Target sequence: MFRIGFVDTLPGKEPIYLTMNAESIRRVEACAGTGRHVVRAAATVTPDGVIVELLGGERPHVGAVALGMPRPSLEDPSRVSSNVAVVPVLGHKDDEVARPAAARAAQELNRIVVVVAGLHVDRAGPDDIKLLVKNAGTALDRLIELVRQASGGSAC
Starting binder sequence: QVQLQESGGGLVQAGGSLRLSCAASGSTSNIFRMGWYRQAPGKLRELVAAIYSDGVTIYADSVKGRFTISRDNAKNTVYLQMNSLKAEDTAVYYCNARSSEGGSYFFYWGQGTQVTVSS

The predicted pose of the binder on its target:
């Protein structure tokens, strides 16, 4: 808990201090993989939604942003589905990771989720891409579990 | 595509043990997690235990200390050792696999195997 204060200088008045409760915002993180294929998933959990960074490899970057919006499934209203809006960064294919991650996280958490994805390995071959994608799946899966547990922490 | 085949279910007395097996076949290289869920009649399907491809395990609180998930070195078969079984463990047990390919997430389910714990 930390304090943000300001002073009201009106005569005869006590100063007014505002206290911000940091416990309404949580940070969690999870990792998967080793070496140049490490992927880190980090979340800022707010009362209204979750902000996710899905970054990894040798040059983590901002490659795409995806907004996942949960909704009742049209085929089975007792299940959660999602709509996703995606903004790719020109010259990157991280939208192919960001979109499914946002869809998945929004469905699993039944919350609005923003995912920023950026995965890169220099001179990547098909095996590097497969491993990064697998590690991203693992890291995101672990992150979602931490968010559900209503606790802060790290699985790195 | 991934196919999952469960085995090892059956009838057991309370306090007894069972070992479930789940073999994965098909396109298994992108599976990052395998595990077990269970569903009793009239209840929602719930996670029992899971194991990630790097060996990390998770367990539902209701089974911690009694159940152990493990994987053979081939990474295509997972096992659930169920000890100290209770009546509330009675359910259909489903194998689950999760994969990530091309950025998309895929969830695979087995047909289920019945576990019945009698008093």

The target is an LpdD-like chaperone-like domain-containing protein from Bacillota, and the binder is a nanobody. Residues are numbered sequentially along each chain as shown, not by an antibody scheme. Every structure and every outcome described here is computed; none has been measured at the bench.

The modelled site lies mainly on helical stretches of the target. It mixes acidic residues (E108, D141, E145), basic ones (R104, K134, R142) and small or greasy ones (P100, A101, V133, G137, L140). In the starting binder, CDR1 reaches D141 through a salt bridge from R33, while F32 packs on K134, G137, T138 and D141. In CDR2, Y52 packs on T138, D141 and R142 and also hydrogen-bonds to D141; D54 forms a salt bridge with R142. In CDR3, R98 pairs with D141, and Y105 lies over P100, A101, R104, G137 and L140.

**Design 1: R33V and S100M**

The first design makes two swaps in the starting binder. R33, in CDR1, holds a salt bridge with the target's D141. S100, in CDR3, hydrogen-bonds to the backbone of V133 and packs on the same residue. It would seem that R33V and S100M together leave predicted affinity for the target higher, and this design becomes the current lead. V33 has almost no contact with D141, whereas M100 packs on K134 and G137. The binder also shifts its pose, and framework residues Y37 and L47 now meet E145. The larger, greasier methionine probably offers more packing surface than serine, but the two swaps arrive together and their effects cannot be separated.

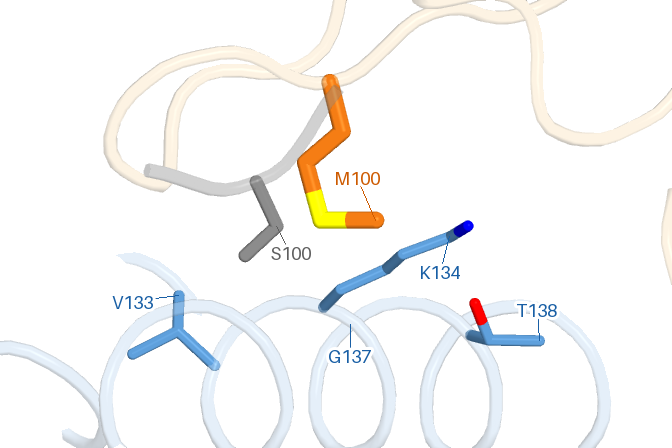
Close-up of S100M with target residues V133, K134, G137 and T138; the old side chain is gray, the new one orange and the target blue. Throughout, dashed lines are the polar contacts of just the one model drawn; some don't hold up in repeat predictions, and the text doesn't count them.

**Design 2: R98K**

In the current lead, R98 of CDR3 forms salt bridges with the target's D141 and E145, despite lying close to the like-charged R104. The swap to lysine keeps the positive charge. Predicted binding to the target under R98K is impaired, and the current lead stays as it was. K98 still pairs with both acids and still sits near R104, so the contacts alone do not explain the loss. One possibility is that arginine's broader charged group suits two neighbouring acids better than lysine's compact one.

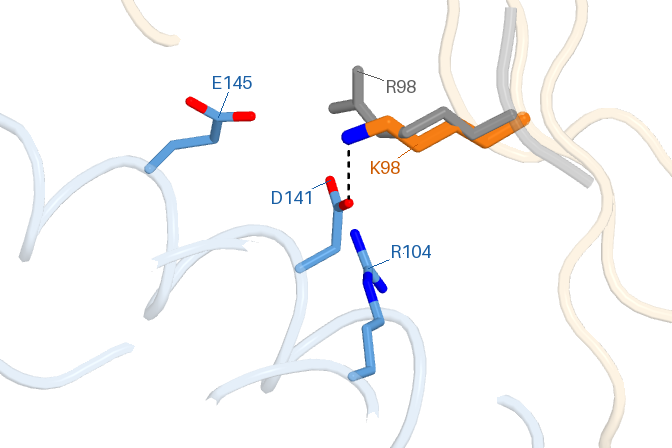
Close-up of R98K with target residues R104, D141 and E145.

**Design 3: I58V**

I58 lies in CDR2 and packs on the target's R142 and A155. Valine is also greasy, but slightly smaller. When I58V is modelled, the complex with the target is strongly destabilized, and the swap is not kept. The model does not place this variant with confidence, so its new contacts cannot be read. Valine's smaller side chain may fill the space less well, though that seems a modest cause for so large a predicted drop.

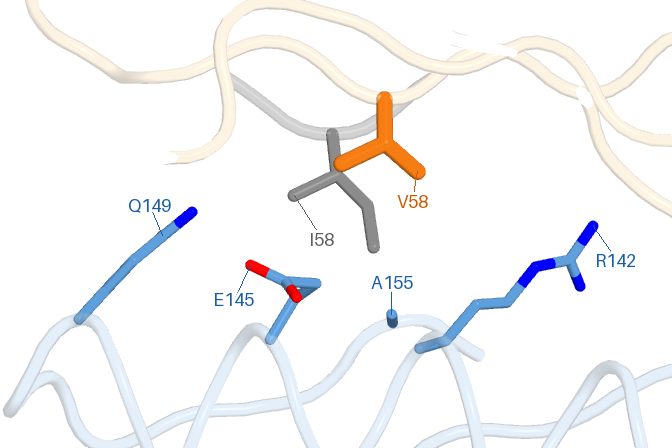
Close-up of I58V with target residues R142, E145, Q149 and A155.

**Design 4: Y52D and Y105Q**

Two tyrosines change at once. Y52, in CDR2, packs on T138, D141 and R142 of the target and hydrogen-bonds to D141 and to the backbone of R142. Y105, in CDR3, packs on R104 and G137 and hydrogen-bonds to the backbone of G137. On the model's account, Y52D with Y105Q seems to hurt binding badly, and the current lead is retained. No reliable placement comes out for either new residue. Both swaps remove an aromatic ring, which is a likely reason for the fall, but nothing here divides the blame between them.

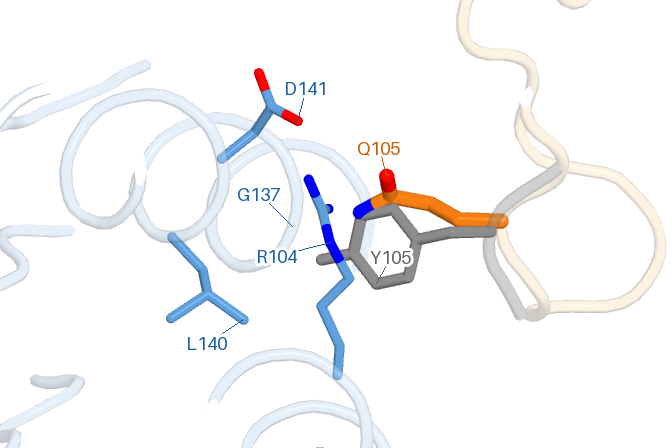
Close-up of Y105Q, with the variant laid onto the earlier design's pose and target residues R104, G137, L140 and D141 drawn.

**Design 5: R98Y**

The CDR3 arginine that pairs with the target's D141 and E145 is now replaced by tyrosine, which is large and aromatic but uncharged. The predicted change in binding for R98Y is a large decrease, so R98 remains in the current lead. The variant's pose is too uncertain to show what Y98 touches. The likely cost is the positive charge that answered the two acids.

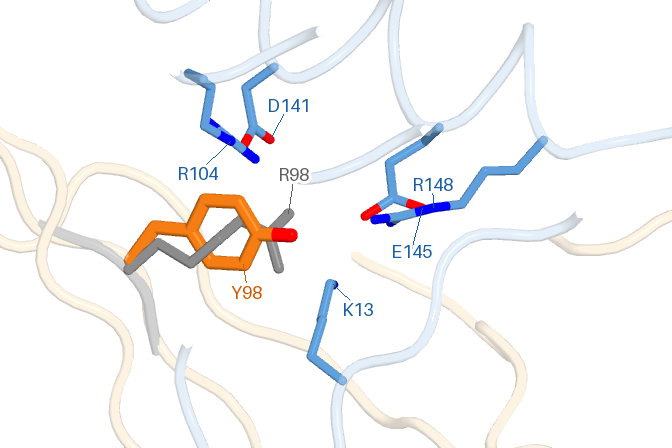
Close-up of R98Y, with the variant laid onto the earlier design's pose and target residues K13, R104, D141, E145 and R148 drawn.

**Design 6: M100I**

M100, in CDR3, packs on the target's K134 and G137. Isoleucine is similarly greasy but shorter and branched. It would seem that M100I leaves predicted affinity for the target far lower, and the current lead keeps its methionine. The modelled interface is not settled enough to give contacts for I100. Since both side chains are nonpolar, shape is a likelier cause than polarity: methionine is longer and more flexible.

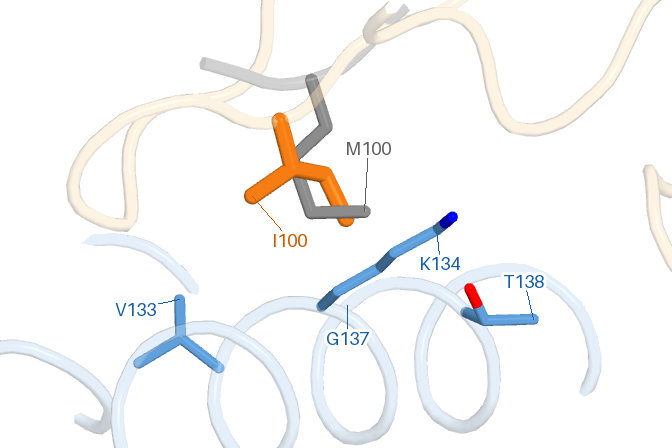
Close-up of M100I with target residues V133, K134, G137 and T138.

**Design 7: S53D**

S53 sits in CDR2 and makes no steady contact with the target. The swap puts a negative charge there. Predicted binding to the target under S53D is improved, and the design becomes the current lead. D53 forms a salt bridge with the target's K134. Opposite charges meeting where there was no steady contact before is the probable reason, and as the only swap in this design it can be credited with the gain.

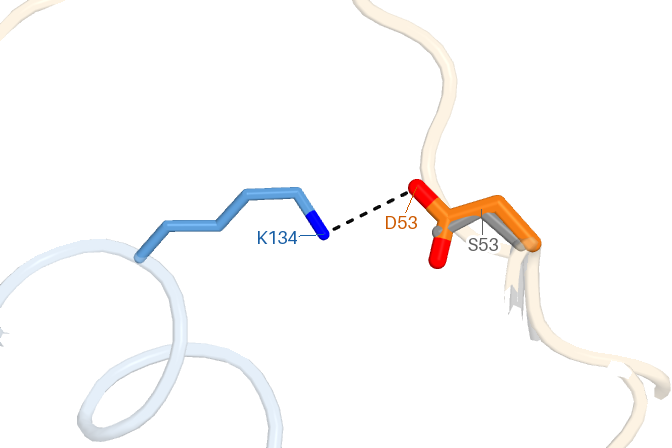
Close-up of S53D with target residue K134.

**Design 8: R98Y**

This swap returns, now in a binder that carries D53. R98 still pairs with the target's D141 and E145, and also packs on D141. When R98Y is modelled in this setting, the complex with the target is again strongly destabilized, and the current lead is unchanged. The pose is once more too doubtful for contacts to be read. The added salt bridge at D53 does not appear to make up for losing the positive charge at position 98.

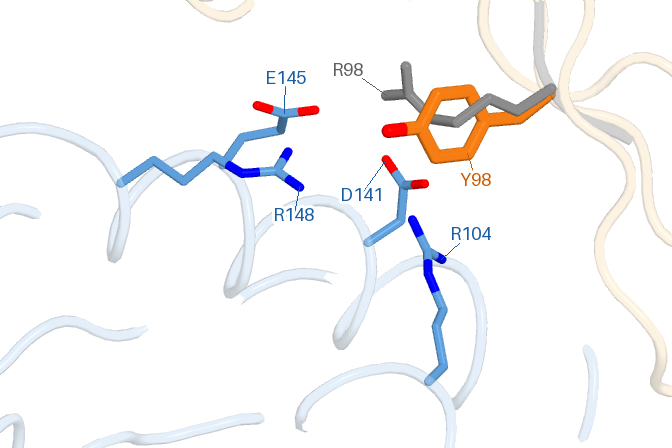
Close-up of R98Y in the binder carrying D53, with the variant laid onto the earlier design's pose and target residues R104, D141, E145 and R148 drawn.

**Design 9: I58V**

I58V is also repeated beside D53. I58 packs on the target's R142 and A155, as before. The model's verdict is that I58V seems to hurt binding severely, and isoleucine stays in the current lead. V58 cannot be placed with confidence. The repeat strengthens the case that this position is sensitive to size, but the contacts still do not show why the effect is so large.

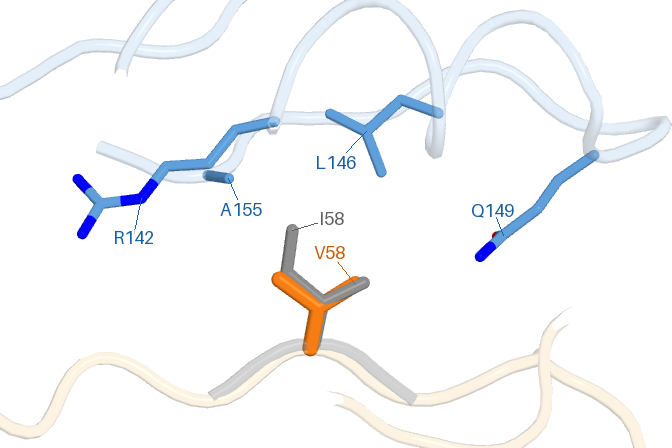
Close-up of I58V in the binder carrying D53, with the variant laid onto the earlier design's pose and target residues R142, L146, Q149 and A155 drawn.

**Design 10: G103Q and F107L**

Both swaps fall in CDR3. G103 only just reaches the target's P100, and F107 packs on E108. The predicted change in binding for G103Q with F107L is close to none, and the current lead is not replaced. The side chain of Q103 hydrogen-bonds to the backbone of E96 and packs on P100, while L107 has no steady contact. Nearby, Y105 gains a hydrogen bond to D141 but loses its contacts with G137. These gains and losses may roughly cancel.

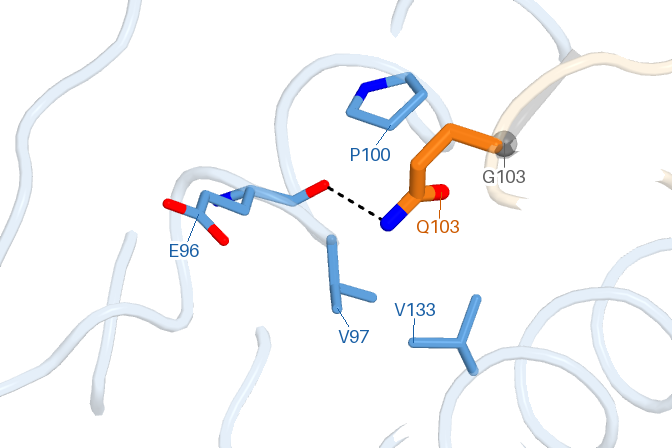
Close-up of G103Q with target residues E96, V97, P100 and V133.

**Design 11: F32S and D53S**

F32, in CDR1, packs on the target's T138 and D141. D53, in CDR2, forms the salt bridge with K134. Both become serine. It would seem that F32S with D53S leaves predicted affinity for the target much lower, and neither swap is carried forward. No dependable contacts can be read for the new residues. D53S alone would simply restore the previous lead, which has a confident interface, so the loss of the aromatic ring at position 32 probably accounts for much of the fall.

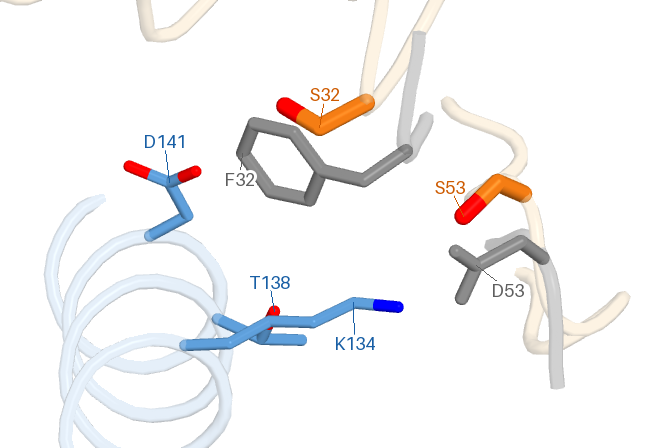
Close-up of F32S and D53S with target residues K134, T138 and D141.

**Design 12: Y52R and F107Y**

Y52 packs on the target's T138, D141 and R142, with hydrogen bonds to D141 and to the backbone of R142. F107 packs on E108. Predicted binding to the target under Y52R and F107Y is severely impaired, and the current lead stands. The model gives no trustworthy position for either new side chain. Arginine, like the aspartate tried earlier at position 52, lacks an aromatic ring, which may be the main loss. The part played by F107Y remains unknown.

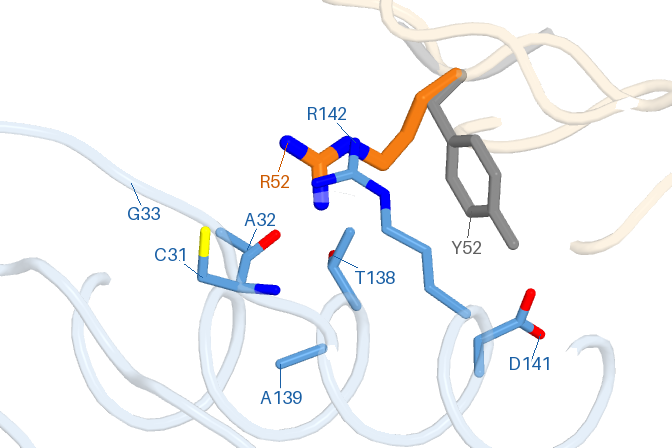
Close-up of Y52R, with the variant laid onto the earlier design's pose and target residues C31, A32, G33, T138, A139, D141 and R142 drawn.

**Design 13: G103M**

G103 has no side chain to offer the target and only grazes P100. Here it becomes methionine, with no other swap. When G103M is modelled, the complex with the target is stabilized, and the design becomes the current lead. M103 packs on V97, P100, A101, V133, A136 and G137. A long, greasy side chain probably suits this mostly nonpolar patch, and the gain belongs to this swap alone.

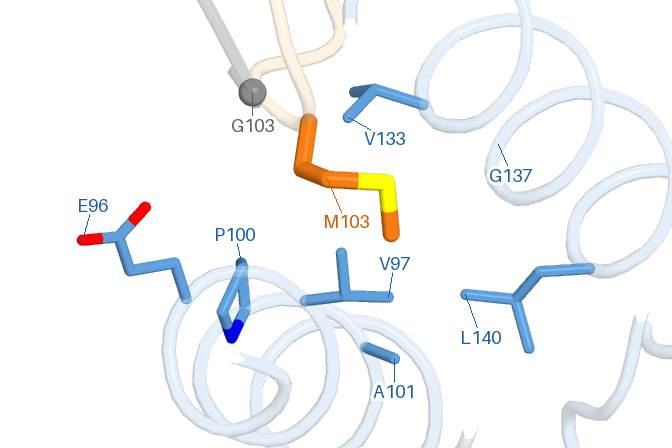
Close-up of G103M with target residues E96, V97, P100, A101, V133, G137 and L140.

**Design 14: D53S and M100S**

This design returns two positions to serine while keeping M103. D53 forms a salt bridge with the target's K134, and M100 packs on K134 and G137. On the model's prediction, D53S with M100S seems to hurt binding, and the current lead keeps both residues. Neither serine makes a steady contact, although F107 regains packing on E108. The likely cost is a lost charge pair together with lost greasy surface, in proportions this design cannot settle.

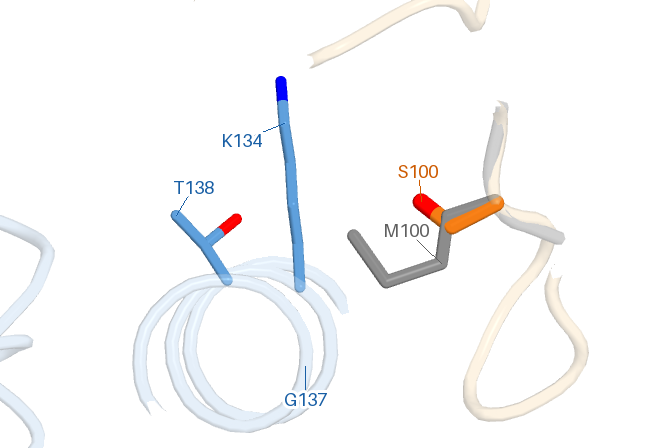
Close-up of M100S with target residues K134, G137 and T138.

**Design 15: F32Y and G102A**

F32 packs on the target's T138 and D141, and G102, in CDR3, lies at the edge of contact with V133. The predicted change in binding for F32Y with G102A is a large decrease, so the current lead is kept. The pose shifts: Y32 packs on K134 instead, A102 has no steady contact, and Y37 and L47 lose E145. The added polar hydroxyl at position 32 may be poorly tolerated, but G102A could equally contribute.

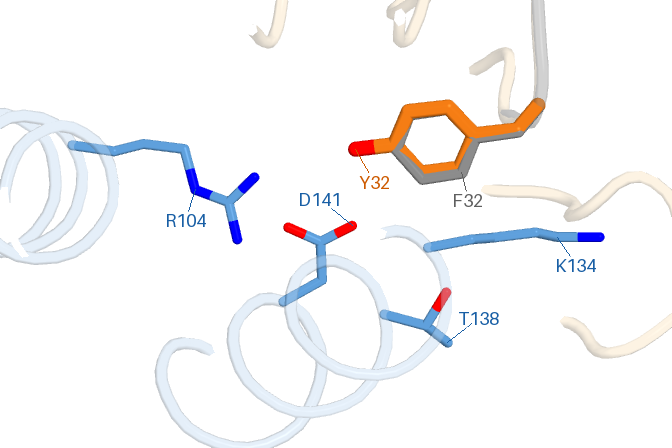
Close-up of F32Y, with the old binder laid onto the new pose and target residues R104, K134, T138 and D141 drawn.

**The overall best**

The best design is the one reached with G103M. It carries R33V, S53D, S100M and G103M, and its predicted binding is far better than that of the starting binder.

Final binder sequence: QVQLQESGGGLVQAGGSLRLSCAASGSTSNIFVMGWYRQAPGKLRELVAAIYDDGVTIYADSVKGRFTISRDNAKNTVYLQMNSLKAEDTAVYYCNARSMEGMSYFFYWGQGTQVTVSS

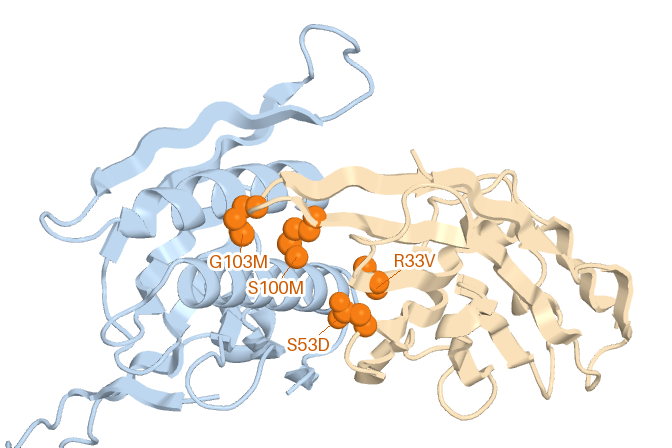
The whole final complex, with the target pale blue, the binder pale orange and the side chains that differ from the start shown as orange spheres.

**What this target favours in a binder**

The predictions favor a positive charge at position 98, facing D141 and E145, and arginine over lysine there; tyrosine fares far worse in both settings tried. They favor a negative charge at position 53, opposite K134. Greasy, flexible side chains suit CDR3: methionine at 103 helps on its own, while methionine at 100 is clearly preferred to isoleucine and probably to serine, though serine was compared only alongside other swaps.

Isoleucine is best kept at 58, where even valine is predicted to cost a great deal. Phenylalanine at 32 and tyrosine at 52 also look worth keeping, with less certainty, because every swap there came with another. The same caution applies to Y105, and to R33V, whose own effect is unknown. Position 107 seems less critical, since leucine there, paired with G103Q, left the prediction about level. What to avoid, then, is removing the charge at 98, trimming I58, or giving up the aromatic residues that cover T138, D141 and R142.